Substitutions in a minibinder against a DUF6782 domain-containing protein

The target is a DUF6782 domain-containing protein from an unclassified Synechococcus.

Target sequence: MSAAAGIALLTLIAQMESAGQTRVLLFDDCPAGLEGFYAPSRNRIGLCRNNHNSDAALTSTLLHEAMHRLQHCRQPELAAQLDVEQRVDALEEEARALQRWSDQDPNTAAAWMRQRLKEQCSDRPRKLSKASLE

Starting binder sequence: MSRKLRREIRRLLRRIIELYLKYKETKDLKEFIRDIRKEVEKISGDDLTYVSVHTANGKLLYKYFGDHIAEADEDPDLFIIIKFRGEVYILDLD

Predicted starting complex, target first:
Amino acid sequence: MSAAAGIALLTLIAQMESAGQTRVLLFDDCPAGLEGFYAPSRNRIGLCRNNHNSDAALTSTLLHEAMHRLQHCRQPELAAQLDVEQRVDALEEEARALQRWSDQDPNTAAAWMRQRLKEQCSDRPRKLSKASLE
Amino acid sequence: MSRKLRREIRRLLRRIIELYLKYKETKDLKEFIRDIRKEVEKISGDDLTYVSVHTANGKLLYKYFGDHIAEADEDPDLFIIIKFRGEVYILDLD
């Protein structure tokens, strides 16, 4: 893995954080089988570095969890349904579909996700943002 | 997962939330970690295979089968990761 590839991942992480109004945490000690998660209560994306062998694999996981952030922004009342125990299959399938797109064309999928996050997760002042966007 | 095992994990999660609320009052992180360890030890190691407690920045504070307690900011936000019978639970308590 090149140093340039590592820099690109950190840039993508920053883009997802800004566009999604969220924070990405990097873990080195996740249990086997856990690649990442989205924690709606604290609005955090977790990525499990210890369970990936490439920046491309981490990118795929990041976009999967960013879709859960997007889903949370679209319908904040769905936070409980993003919980692993109460996960709704349709929400997970949407994230997997994005992930399949990313596996074929990661740059286009990432750009699409960044734009959707910017559109759906804007933290504009409530009165101004709501009134001016209607 | 059987109904008995599902009740066991729900009981553990509820108990951890109670301990966290106590921790928010006492600010005693070491006591919180000790209490978590006691609850975890009540469950079969064949069923409960991973527990960790992290700060909001992802720093490891405690890991099952260890006495690891790193320095943490006063009153840190916590994530708790649990693997029970192959299923992962993330507690992102506020």

Every structure and every effect on binding described here comes from computation, not from experiment.

Design 1. With N57L, the binder is expected to bind less tightly than the starting design. N57 sits in a binder loop and hydrogen-bonds to the target's R23. Leucine is similar in size, but its side chain cannot accept a hydrogen bond from arginine. Losing that bond is a likely cause, although the variant cannot be placed on the target reliably enough to check. The starting sequence remains the working design.

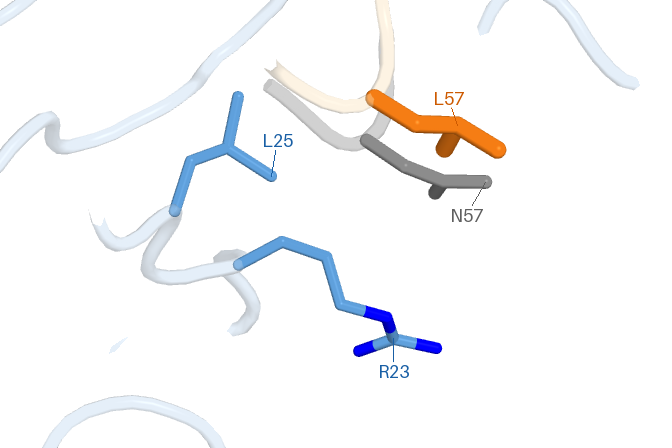
N57L beside target R23 and L25, with the old side chain in gray, the new one in orange and the target's residues in blue. Here and below, any dashes link polar atoms that lie close in one sampled model; the text counts only contacts that most of the models share.

Design 2. The H54F/G58A/D73S change seems to help predicted binding. On the binder's first strand, H54 lies against target F27, and phenylalanine keeps that contact while also reaching target D29. In a nearby binder loop, G58 only grazes target L25 and F27, whereas alanine, with its added methyl group, rests against F27. Binder loop position 73 has no lasting contact as either aspartate or serine. Fuller nonpolar packing around the target's F27 is a reasonable explanation, but no single substitution can take the credit. All three enter the working design.

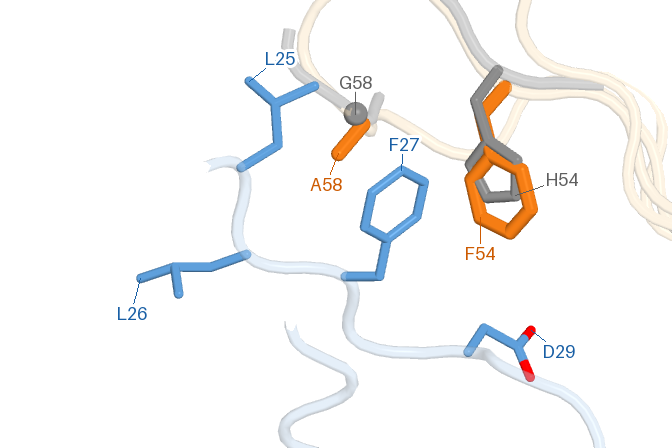
H54F and G58A with target L25, L26, F27 and D29.

Design 3. Compared with the working design, the Y20R variant is predicted to bind far worse. Y20, on the binder's first helix, hydrogen-bonds to target R42. Arginine removes the accepting hydroxyl and the aromatic ring, and it would bring a positive charge close to another. Repulsion may therefore compound the lost bond, though there is no dependable model of this complex. Y20 stays.

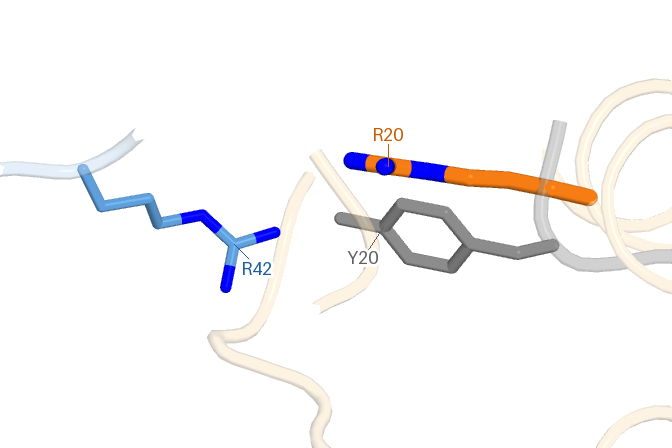
Y20R and target R42, with the variant laid onto the earlier design's pose.

Design 4. With E87R, the binder is expected to bind more tightly. E87, on the binder's fourth strand, makes no persistent contact, while arginine just reaches target E85. Elsewhere, binder L91 gains packing against target L133, and binder D94 against target R42. The arginine's own contact is light, so the benefit may come from replacing a negative charge with a positive one near an acidic residue. E87R is carried forward.

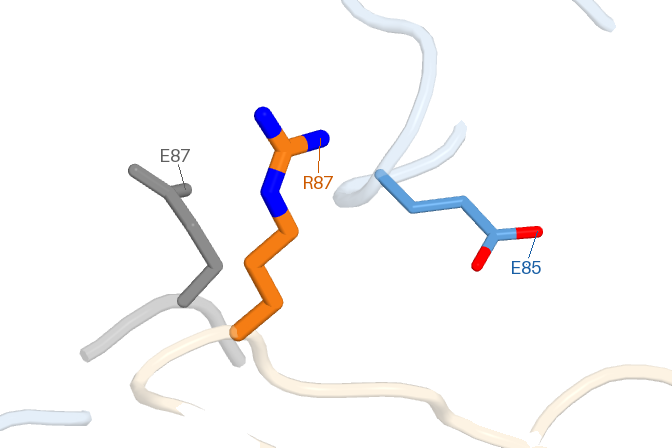
E87R with target E85.

Design 5. The F79Y/K83E/I90V change seems to hurt predicted binding. On the binder's third strand, F79 nestles against target L25, F27 and R44; tyrosine keeps the first two but trades R44 for R42. On the same strand, K83 donates a hydrogen bond to the backbone of target A32, which a glutamate side chain cannot do, and E83 merely brushes target P31. On the fourth strand, valine at 90 still meets target F37. The packing that binder L91 and D94 gained in design 4 disappears. The lost hydrogen bond is a plausible cost, but the three effects cannot be separated, and none of the substitutions is kept.

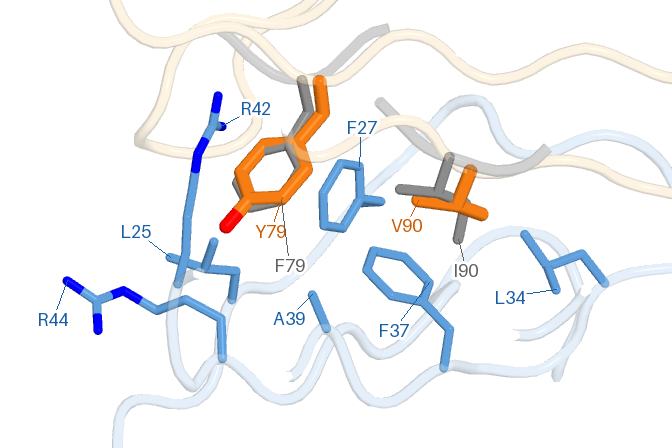
F79Y and I90V among target L25, F27, L34, F37, A39, R42 and R44.

Design 6. Set against the working design, the L13W variant has far worse computed binding. L13, on the binder's first helix, makes only glancing contact with target L133, and tryptophan finds no steady partner on the target. The binder shifts position, losing the packing of its L91 on target L133 and its D94 on target R42. The bulky ring probably does not fit the space that leucine occupies and disturbs the interface indirectly. L13 is retained.

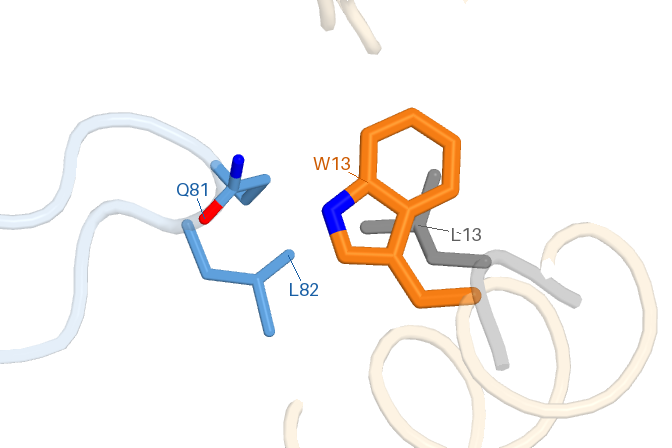
L13W with target Q81 and L82, the old binder laid onto the new pose.

Design 7. With F54M, the binder is expected to bind much less tightly. The binder's F54 presses against target F27 and D29, while the methionine variant yields no trustworthy arrangement of the two proteins. Methionine is hydrophobic, but it is flexible and lacks the flat ring shared by phenylalanine and the original histidine. This suggests that aromatic shape matters here beyond hydrophobicity alone. The working design keeps F54.

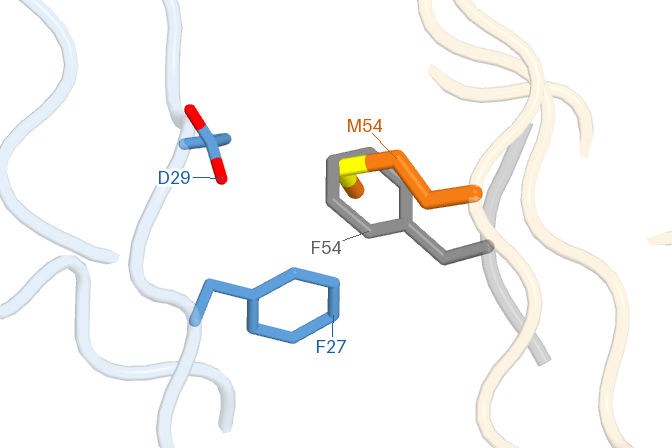
F54M with target F27 and D29, the variant laid onto the earlier design's pose.

Design 8. The I33V change seems to hurt predicted binding severely. I33 lies on the binder's second helix and has no sustained contact with the target, yet with valine the binder's placement becomes uncertain. The interface contacts do not explain this. One possibility is that losing even one carbon loosens the binder's internal packing. The substitution is dropped.

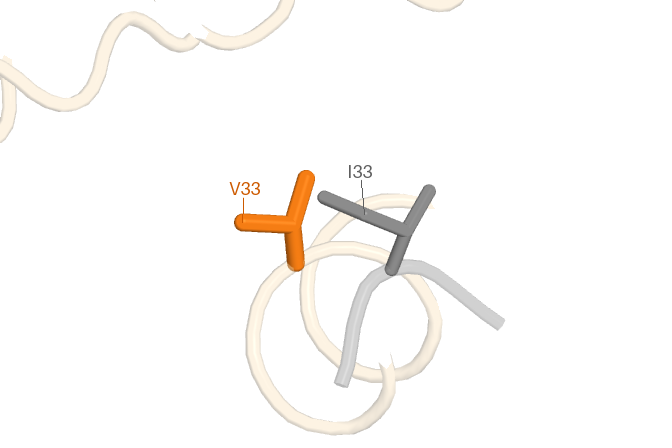
I33V, with no target residue close enough to be drawn.

Design 9. The I90W variant is predicted to bind far worse than the working design. I90, on the binder's fourth strand, makes a nonpolar contact with target F37. Tryptophan offers more surface, but its rigid double ring needs much more room. No convincing complex emerges, so crowding is an inference: the site may already be well filled by isoleucine. I90 stays.

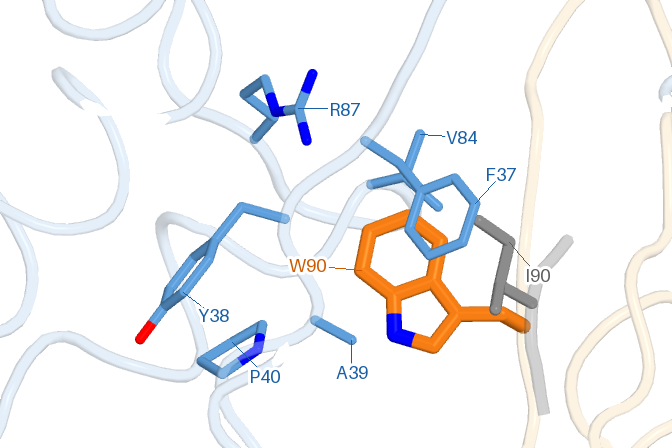
I90W among target F37, Y38, A39, P40, V84 and R87.

Design 10. With A56E, the binder is expected to bind more tightly. A56, in a binder loop, lightly touches target L25 and R42, and glutamate extends that light contact to target R44. No salt bridge appears, but a negative charge near two arginines could still attract them at a distance. The gain comes even though binder L91 loses its packing on target L133 and binder D92 loses a hydrogen bond to the backbone of target R42. A56E joins the working design.

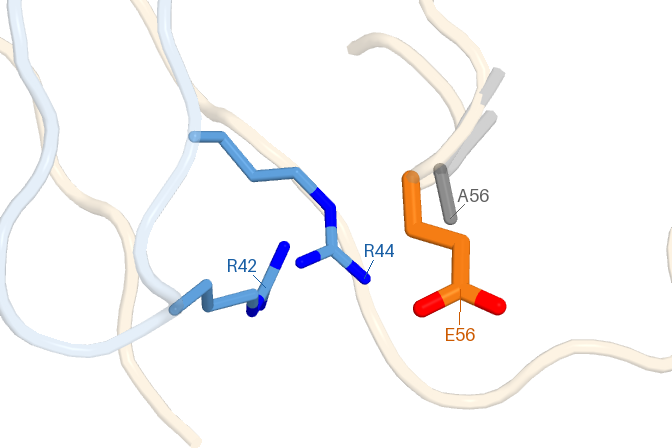
A56E with target R42 and R44.

Design 11. The E74S change seems to do little or nothing to predicted binding. Neither glutamate nor serine at this binder loop position engages the target consistently, which may be why a change in both size and charge is tolerated. The working design keeps E74.

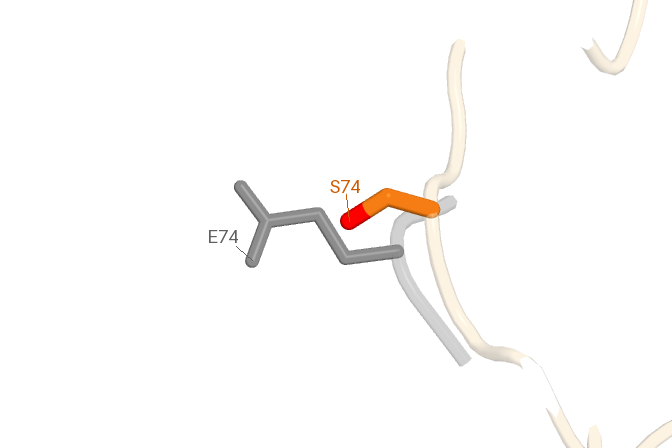
E74S, with no target residue near enough to appear.

Design 12. Against the working design, the Y50N variant's modelled binding is worse. Y50, on the binder's first strand, hydrogen-bonds to the backbone of target D29 and lies across target C30 and P31. The shorter asparagine keeps only the P31 contact. Binder K63 also loses its packing and salt bridge with target D29, and binder Y89 its packing on target E85. In return, binder R6 forms a salt bridge with target E85 and binder D92 regains its bond to the backbone of target R42, apparently too little compensation. Tyrosine probably suits this site because it combines a broad ring with a far-reaching hydroxyl, and it is retained.

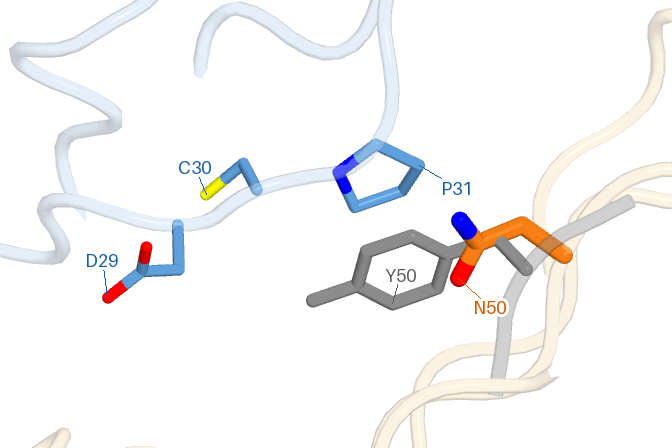
Y50N with target D29, C30 and P31.

Design 13. With P76G, the binder is expected to bind less tightly. Neither residue at this binder loop position holds a contact with the target, so direct interactions offer no explanation, although binder Y89 loses its packing on target E85. Proline restricts the backbone and glycine frees it, so a looser loop may position the neighbouring third strand less well. P76 stays.

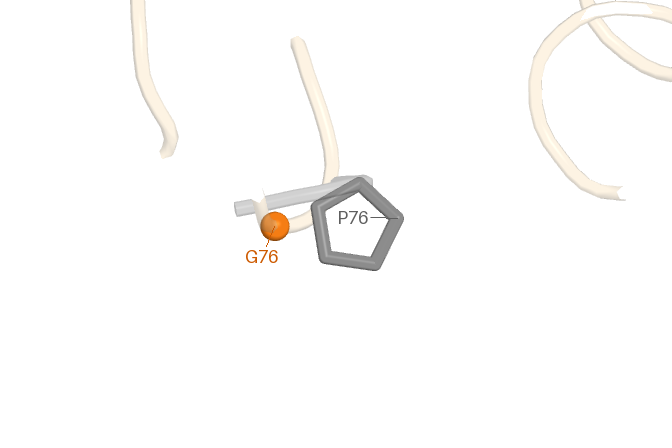
P76G, with the old binder laid onto the new pose and no target residue close enough to be drawn.

Design 14. The E56P/N57D/I90V change seems to weaken predicted binding. Proline at binder position 56 removes the negative charge and the light contact with target R44. Aspartate at 57 turns the hydrogen bond with target R23 into a salt bridge. Valine at 90 still meets target F37 but misses target V84, which isoleucine reaches in the working design. Binder F79 also gains packing on target R42. The losses at 56 and 90, or loop strain from proline, may outweigh the gains, but the combination cannot tell us which. None of the three is carried forward.

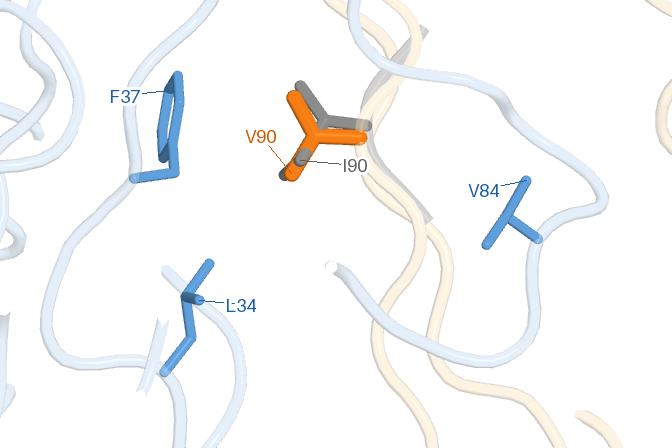
I90V with target L34, F37 and V84.

Design 15. Compared with the working design, the R10E/F54N/F79I variant is predicted to bind far worse. R10, on the binder's first helix, pairs with target E85 in the starting design but has no stable contact in the working design. Binder F54 lies against target F27 and D29, and binder F79 against target L25, F27 and R44. The variant's position on the target is too uncertain to assign new contacts. Removing two rings from around target F27 is a plausible cause, consistent with design 7, though the charge reversal could also contribute. The working design is unchanged.

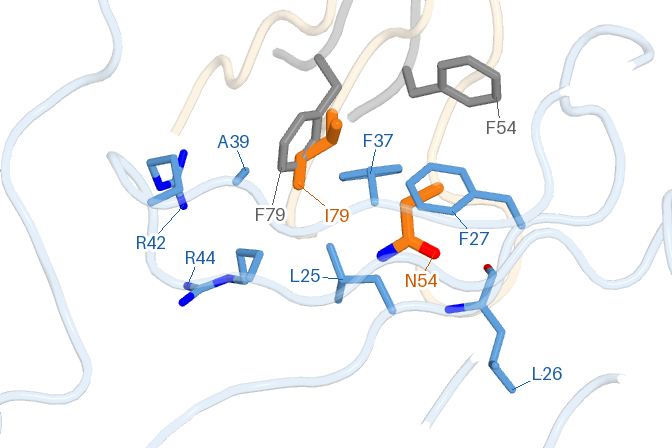
F79I and F54N among target L25, L26, F27, F37, A39, R42 and R44.

Design 16. With D92Q, the binder is expected to bind about as tightly as before. D92, in the binder's terminal loop, rests against target A39. The longer glutamine also meets target S41 and R42 and hydrogen-bonds to their backbones, while binder F79 gains packing on R42. However, binder Y20 loses its hydrogen bond to target R42, binder Y89 its packing on target E85, and binder D94 its salt bridge with target K127. The gains and losses appear to cancel, and D92 is kept.

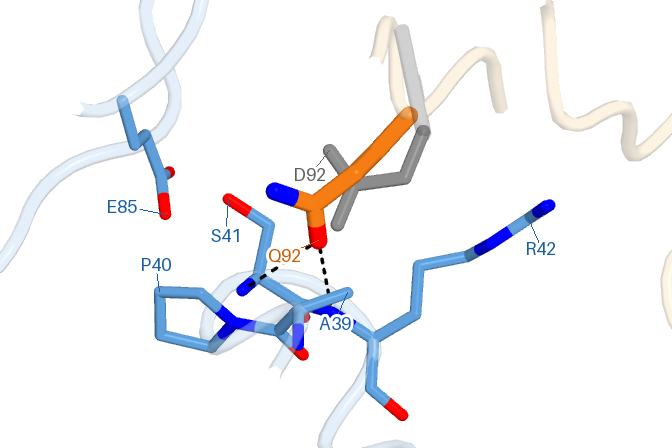
D92Q with target A39, P40, S41, R42 and E85.

The best overall is design 10, which carries H54F/A56E/G58A/D73S/E87R and is predicted to bind far better than the starting design, with a confidently modelled interface.

Final binder sequence: MSRKLRREIRRLLRRIIELYLKYKETKDLKEFIRDIRKEVEKISGDDLTYVSVFTENAKLLYKYFGDHIAEASEDPDLFIIIKFRGRVYILDLD

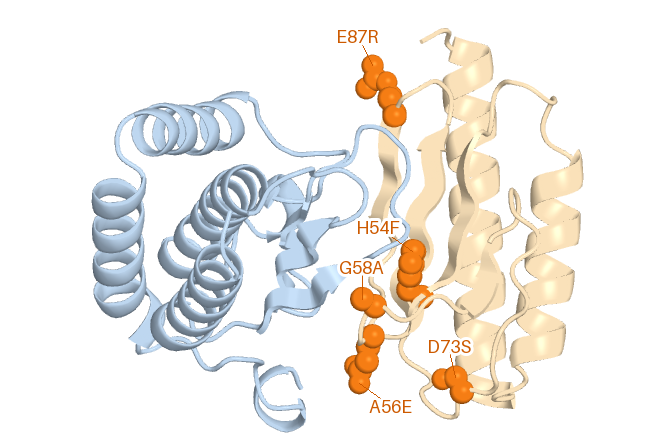
The whole final complex, with the target in pale blue, the binder in pale orange and the side chains that differ from the start as orange spheres.

The predictions favor a binder that surrounds the target's F27 with nonpolar groups: aromatic rings at binder positions 54 and 79, with alanine at 58. The evidence is clearest at 54, since the other two were changed only in combinations. They also favor tyrosine at binder position 50, along target D29 to P31, and a medium-sized branched side chain, isoleucine, at 90 against target F37 and V84.

Around this packing, the predictions favor polar partners for the target's arginines: binder Y20 for R42, binder N57 for R23, and an acidic residue at binder position 56 near R42 and R44. The backbones of binder L78 and L93 also hold target R42, and binder K83 bonds to the backbone of target A32. Near the target's E85, a positive charge at binder position 87 is preferred.

They disfavor losing the ring at binder position 50 or 54, placing arginine at 20 or leucine at 57, and introducing tryptophan at 13 or 90. They also argue for preserving the binder's I33 and P76, which make no steady contact with the target but may support the residues that do.